Antibody Fv variants against a START-like domain-containing protein

The target is a START-like domain-containing protein from Bacteroidota: MGRTKLQLEFLFKASPNILYTFLTTPACIVRWFCDKAEVDEHQITYSWSGNEEVALILADHEEEVLRLKWADSDYDSEYLEFKISESPVTGETILELTDFCDENELNDTRQYWNQQIKNLQKECGG

The starting Fv, numbered sequentially along each chain, is: VH: QVQLVQSGAEVKKPGASVKVSCKASGYTFLNAYLHWVRQAPGQGLEWMGRINVGLGRKKYAPRLQDRVTMTRDTSTSTVYMELSSLRSEDTAVYYCARDYETYSLDYWGQGTTVTVSS VL: DVVMTQSPLSLPVTLGQPASISCKSSQSLLYSNGINYLHWFQQRPGQSPRRLIYKGSNRASGVPDRFSGSGSGTDFTLKISRVEAEDVGVYYCMQGLHFPLTFGQGTRLEIK

Here is the predicted structure of the unmutated complex.
């Protein structure tokens, strides 16, 4: 089964600082993404119903980018990335999300992230 | 209440593929993992793999990774396991099981018998 | 792969008497968080497996208190204080810490 890149773009009313905080601060992460989170300089451990997923931090540039790699990934070149910028036209905050999935699961993966980011928008003020 | 309801029995010839479904209800589908475990006649249990239903992340037993594919359909709360290039030794009962709160496999489906014969 | 070794493989027991099943792991199942990722399942004749004990010693919901689990690291024990007719079946241990997940061979409990 072939692997494909999924790239999504979302607009936020929240500032880059607030959005970055919701991606990297355990107390904020749990409001939209998972049940428990632990963060250190090398990794984020997310938990859903007691099950952990460990994400290694490949890049962390405050208010600009958080790039992660699932510690047990079978695909060395794949990553999960949250990239934050501002629209040159409107000044609104832009979140660019990059993920990878099997080609036949693209729609489910898109739907999953759409729902998670909708939760994030609600929690951080838009 | 948690339920995992699997598709019906299958009879296949060697070299064919089989796709077994597992429909989940009674809990938040996206917040748990589903595992597949099989049991050949008169034998013990063999773990085949797992899927994180939300993220779509999968891990397969190394012995099966070339032949097994696990997918999900979030609109129907269903997980699928497909096993290709079937052999007679793949004759087994196939179970899906929920992994919730890292207490291992707390709820199991009723099982799906797959028979591979010429 | 982590090898899970159960003994005995066949366990005939008189009704009302205790039963004990050993499970040994080729690698430690004690994680740095203090939890043993060792679980016990019961499979009655013709049925799906049912969880009995998780994380070494925790009884699953609806499991009678005559079932108990103990042990740590590599050595674990499932005990039934007084065997009843409904306890007939095969008992499996499973480790949930190391990839791939692996089961013991099973212990068949029968009433003699």
């Amino acid at each position: 089964m072939g692997r494909t890149k999924l790239q999504l773009e979302f607009l936020f009313k929240a500032s880059p600082n607030i959005l970055y905080t919701f991606l990297t601060t355990p107390a904020c992460i749990v409001r939209w993404f998972c049940d428990k989170a632990e963060v250190d300089e090398h990794q984020i451990t997310y938990s859903w119903s007691g099950n952990e997923e460990v994400a290694l931090i490949l890049a962390d540039h405050e208010e600009e980018v958080l790039r992660l790699k699932w510690a047990d990934s079978d695909y060395d070149s794949e990553y999960l990335e949250f990239k934050i910028s501002e629209s040159p036209v409107t000044g609104e905050t832009i979140l660019e999300l990059t993920d990878f999935c099997d080609e036949n699961e693209l729609n489910d993966t898109r739907q999953y992230w759409n729902q998670q980011i909708k939760n994030l928008q609600k929690e951080c003020g838009g | 209440q948690v339920q995992l309801v699997q598709s019906g029995a299958e009879v296949k010839k060697p070299g064919a593929s089989v796709k077994v479904s597992c429909k989940a209800s009674g809990y938040t589908f996206l917040n748990a993992y589903l595992h597949w475990v099989r049991q050949a006649p008169g034998q013990g249990l063999e773990w085949m793999g797992r899927i994180n239903v939300g993220l779509g992340r999968k891990k397969y037993a190394p012995r099966l990774q070339d032949r097994v594919t696990m997918t999900r359909d979030t609109s129907t709360s269903t997980v699928y396991m497909e096993l290709s290039s079937l052999r007679s030794e793949d004759t087994a009962v196939y179970y899906c099981a929920r992994d919730y709160e890292t207490y291992s496999l707390d709820y199991w489906g009723q099982g799906t018998t797959v028979t591979v014969s010429s | 792969d982590v090898v899970m070794t159960q003994s005995p493989l066949s366990l005939p027991v008189t009704l009302g008497q205790p039963a004990s099943i050993s499970c040994k792991s080729s690698q430690s199942l004690l994680y740095s968080n203090g939890i043993n990722y060792l679980h016990w399942f019961q499979q009655r004749p013709g049925q799906s497996p049912r969880r009995l004990i998780y994380k070494g010693s925790n009884r699953a919901s609806g499991v009678p208190d005559r079932f108990s689990g103990s042990g740590s690291g590599t050595d674990f024990t499932l005990k039934i204080s007084r065997v009843e007719a409904e306890d007939v079946g095969v008992y499996y241990c499973m480790q949930g810490l190391h990839f791939p997940l692996t089961f013991g061979q099973g212990t068949r409990l029968e009433i003699k």

All structures and binding outcomes here are a model's predictions, not measurements.

Step 1 makes the heavy-chain substitutions I51P and R57G in the starting Fv, the initial template. The model finds this variant far less likely to bind and cannot place it reliably. I51 has no consistent target contact, whereas R57 forms salt bridges with target E53 and D72 and rests against target W70. Glycine removes that side chain and proline may distort CDR-H2, so either could be responsible.

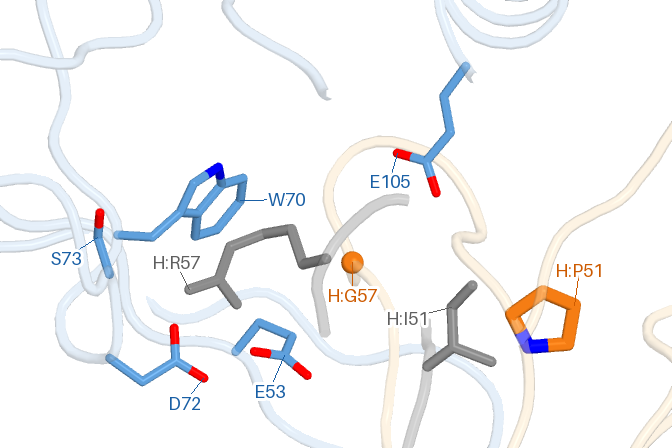
Heavy-chain I51P and R57G near target E53, W70 and D72, with old side chains gray, new ones orange and target residues blue. Here and below, any dashes link polar atoms that lie close in one sampled model; a bond that most other predictions lack is treated as absent in the text.

Step 2 pairs heavy-chain L30R with L55F. Predicted binding becomes far less likely, with no dependable structure for the complex. In the template, L30 lies against target Y112, and L55 sits among target W48, W70, Y112 and W113. Added charge or bulk may fit poorly at this aromatic cluster.

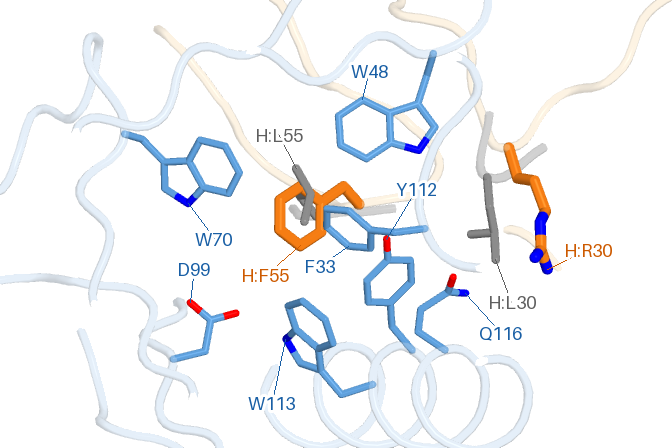
Heavy-chain L30R and L55F with target W48, W70, Y112 and W113.

Step 3, heavy-chain G54F in CDR-H2, is less likely to bind, by the model. Glycine only grazes target Y112, while phenylalanine meets target F33, W48, Y112 and Q116 and adds a backbone hydrogen bond to Y112. These gains do not explain the decline, though the loop may need glycine's flexibility.

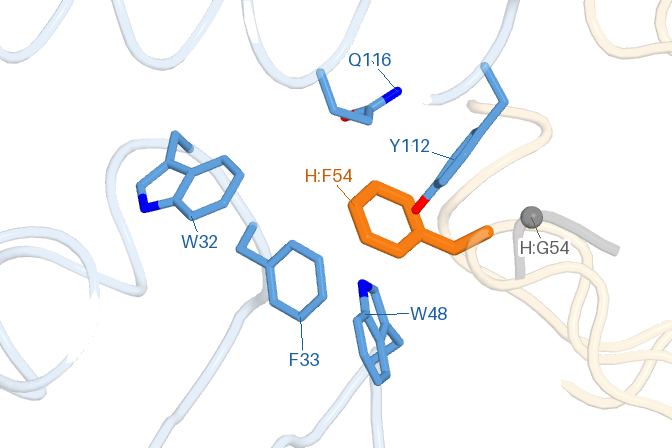
Heavy-chain G54F with target F33, W48, Y112 and Q116.

Step 4 combines heavy-chain R57Q and K58N. The model rates binding far less likely and settles on no clear arrangement. Neutral amides cannot replace the salt bridges from R57 to target E53 and D72, or from K58 to target D102 and E105. This acidic surface probably favors positive partners.

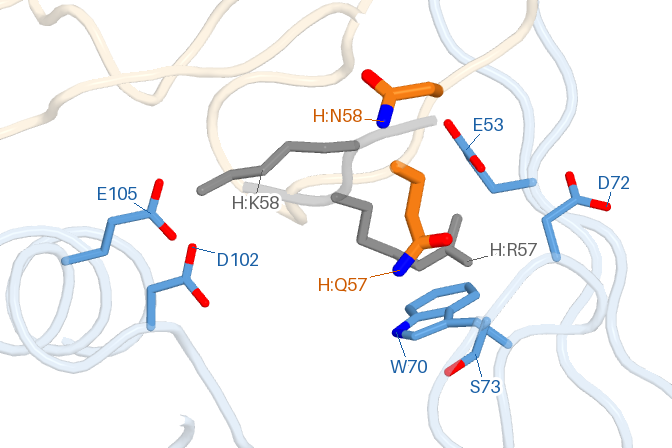
Heavy-chain R57Q and K58N with target E53, D72, D102 and E105.

Step 5 makes heavy-chain R57W alone, and the modelled likelihood of binding falls. Tryptophan still lies against target W70 and touches target E53, but both salt bridges disappear. Packing alone apparently cannot stand in for arginine's charge.

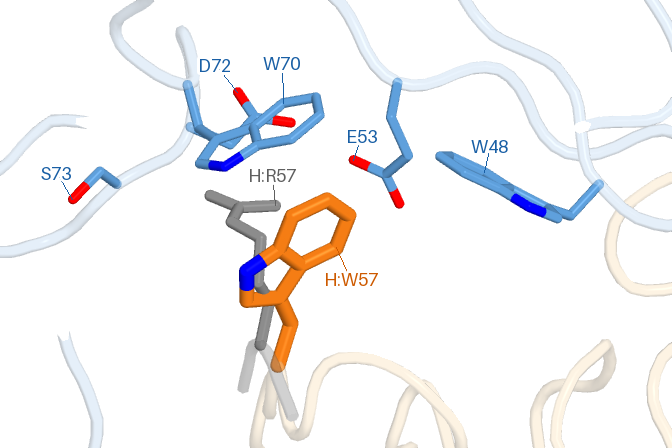
Heavy-chain R57W with target E53, W70 and D72.

Step 6 introduces heavy-chain E101T and T102N in CDR-H3, leaving the Fv less likely to bind in the prediction. Position 101 only brushes target S49 before and after. T102 hydrogen-bonds to the backbone of target G50, whereas N102 merely grazes target S49. The lost bond may matter, but neither substitution is isolated.

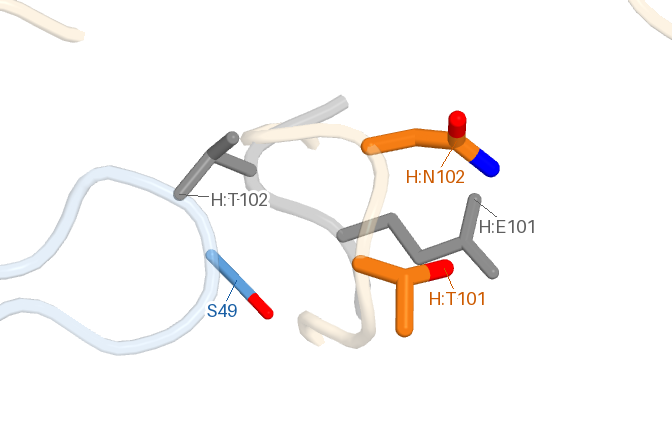
Heavy-chain E101T and T102N near target S49, with the old binder overlaid on the new pose.

Step 7 joins heavy-chain Y33F and L55W. By the model, the pair is far less likely to bind. F33 stays against target N51 and E53 but lacks the hydroxyl to hydrogen-bond with E53. W55 keeps leucine's aromatic neighbors, adds target F33 and L80, and hydrogen-bonds to target D99. Despite these additions, the large ring may crowd the pocket, though its effect cannot be separated from that of Y33F.

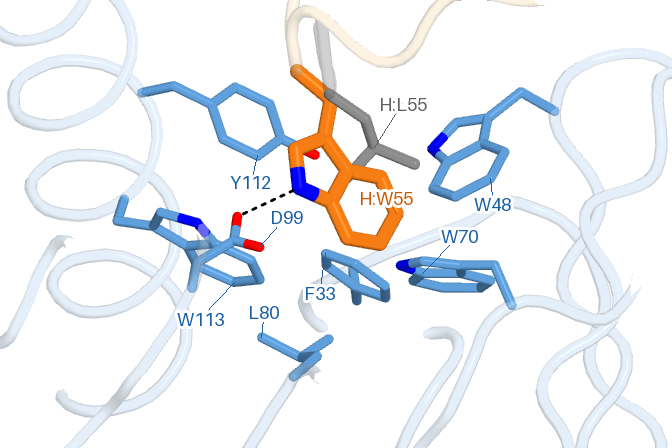
Heavy-chain L55W with target F33, W48, W70, L80, D99, Y112 and W113.

In step 8, heavy-chain L55N lowers the predicted chance of binding. Of leucine's aromatic partners, asparagine retains only target Y112, suggesting that a polar amide suits this hydrophobic pocket poorly. Elsewhere, heavy-chain T74 loses its backbone hydrogen bond to target D108, while heavy-chain Y103 gains one to target N51.

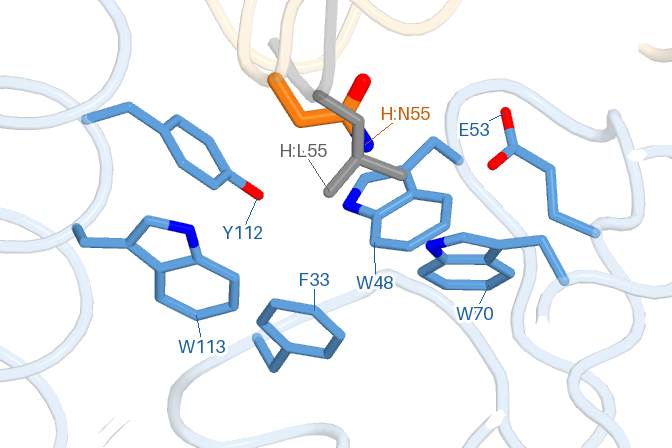
Heavy-chain L55N with target W48, W70, Y112 and W113.

Step 9, light-chain Y31K in CDR-L1, is more likely to bind, by the model. Tyrosine makes no lasting target contact, while lysine forms a salt bridge with target E52. Pairing another of the target's acidic groups is the probable benefit. This variant becomes the template.

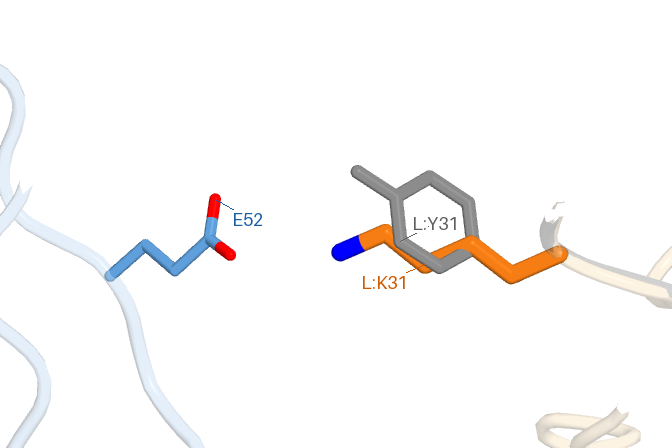
Light-chain Y31K near target E52, with the old binder overlaid on the new pose.

Step 10 makes heavy-chain Y33S in CDR-H1, and the predicted likelihood of binding is about unchanged. Serine gives up the hydrogen bond to target E53 and scarcely reaches target N51. Heavy-chain N31 and D99 also lose hydrogen bonds, but a new salt bridge from heavy-chain K59 to target D74 may compensate. The template keeps Y33.

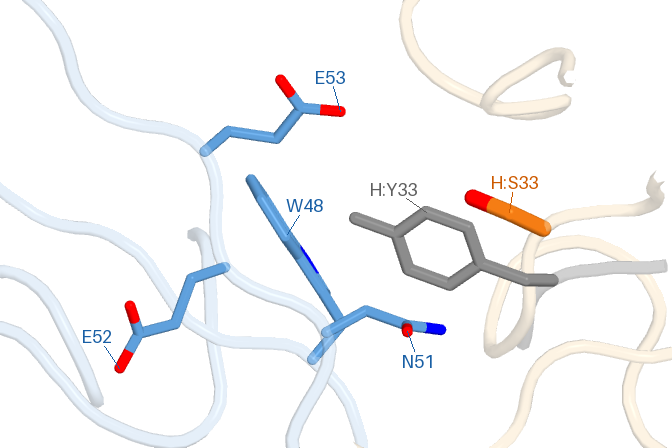
Heavy-chain Y33S with target N51 and E53.

With heavy-chain L55V in step 11, the model makes binding far less likely. Valine touches target F33, W48 and Y112 but loses target W70 and W113. Hydrophobicity alone seems insufficient, since this shorter side chain, branched near the backbone, does not span the pocket.

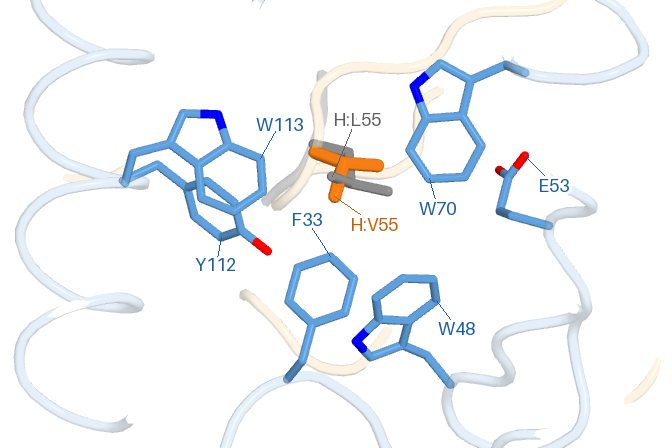
Heavy-chain L55V with target F33, W48, W70, Y112 and W113.

Step 12, heavy-chain E101H, sharply reduces the modelled chance of binding. In the current template, E101 shares a backbone-to-backbone hydrogen bond with target S49, which histidine hardly contacts. Such a bond needs no particular side chain, so the contacts leave this large drop poorly explained.

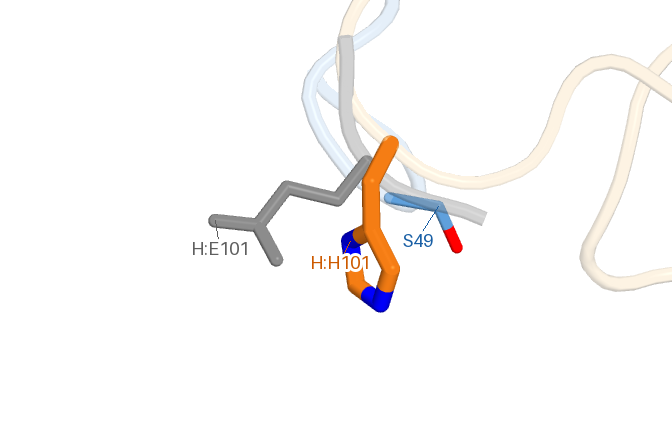
Heavy-chain E101H with target S49.

Step 13 makes heavy-chain Y103G in CDR-H3, and binding becomes more likely in the model. Tyrosine rests against target N51, which glycine only skims, and heavy-chain R50 now hydrogen-bonds to that asparagine. Removing the ring may make room for this polar pairing. Heavy-chain E101 loses its backbone bond to target S49, so that bond appears dispensable. The template takes on G103.

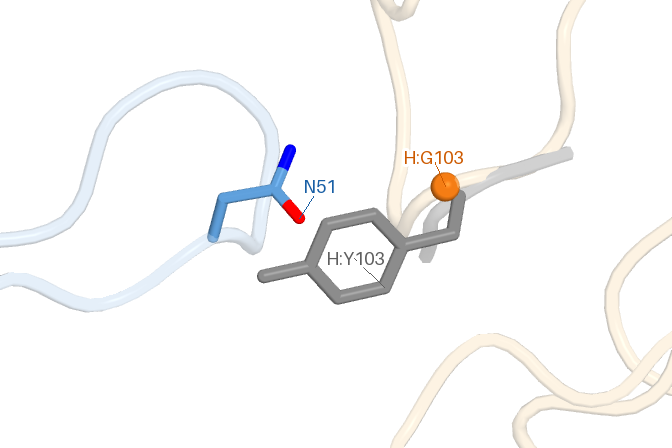
Heavy-chain Y103G with target N51.

Step 14 couples heavy-chain R50L with E101Q, a variant the model considers far less likely to bind. Leucine loses arginine's hydrogen bond and packing with target N51. Q101 gains a backbone bond to target S49 as heavy-chain Y100 loses one. Losing arginine is a plausible cause, but replacing glutamate may also contribute, given step 12.

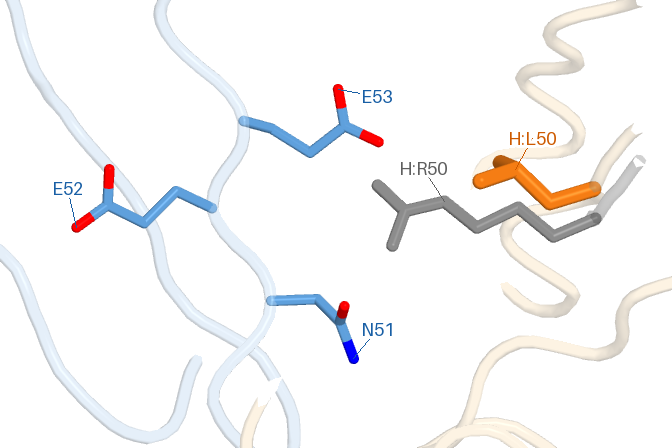
Heavy-chain R50L with target N51, E52 and E53.

Step 15 brings heavy-chain N31D and T102S, which together raise the predicted likelihood of binding. Position 31 only brushes target S49 either way. S102 keeps threonine's backbone bond to target S49 but not its packing against target G50, and heavy-chain Y100 loses its backbone bond to the same serine. The contacts do not account for the gain, and both substitutions enter the template without separate credit.

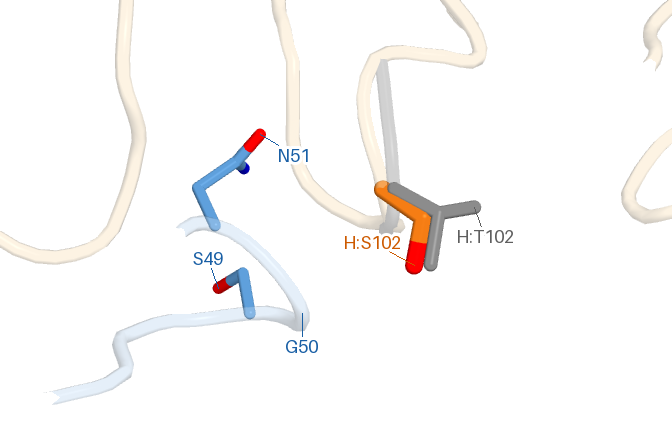
Heavy-chain T102S with target S49, G50 and N51.

The best design carries light-chain Y31K with heavy-chain N31D, T102S and Y103G, and by the model it is far more likely to bind than the starting Fv: VH: QVQLVQSGAEVKKPGASVKVSCKASGYTFLDAYLHWVRQAPGQGLEWMGRINVGLGRKKYAPRLQDRVTMTRDTSTSTVYMELSSLRSEDTAVYYCARDYESGSLDYWGQGTTVTVSS VL: DVVMTQSPLSLPVTLGQPASISCKSSQSLLKSNGINYLHWFQQRPGQSPRRLIYKGSNRASGVPDRFSGSGSGTDFTLKISRVEAEDVGVYYCMQGLHFPLTFGQGTRLEIK

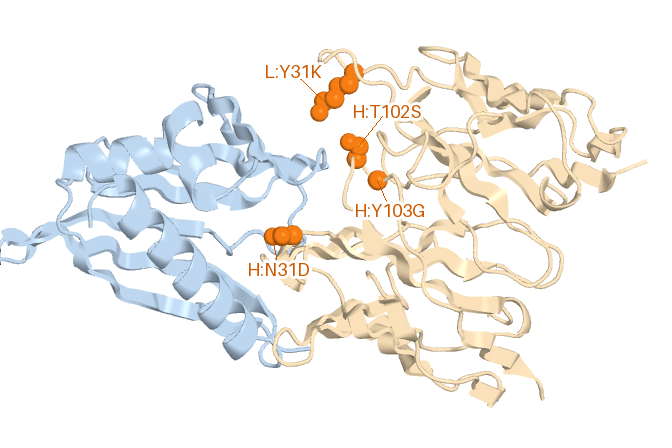
The whole final complex, with the target pale blue, the binder pale orange and side chains that differ from the start as orange spheres.

For this target, the predictions favor a fitted hydrophobic side chain surrounded by positive charges. Heavy-chain L55 sits among target F33, W48, W70, Y112 and W113. Valine and asparagine do worse there, as do the paired substitutions that place an aromatic ring there. Heavy-chain R50, R57 and K59 engage target E53 or D72, heavy-chain K58 and R72 cover the target's D102 and E105 patch, and light-chain K31 pairs with target E52. Among these charges, single substitutions support only heavy-chain R57 and light-chain K31. Hydrogen bonds from heavy-chain R50 and D99 to target N51, and from heavy-chain T74 to target D108, extend the interface.

Elsewhere in the heavy chain, the predictions favor glycine at 54 and 103 and D31 together with S102, and they tolerate serine at 33. They argue against neutralizing the CDR-H2 charges, replacing E101, or adding bulk at the aromatic pocket simply to gain contacts.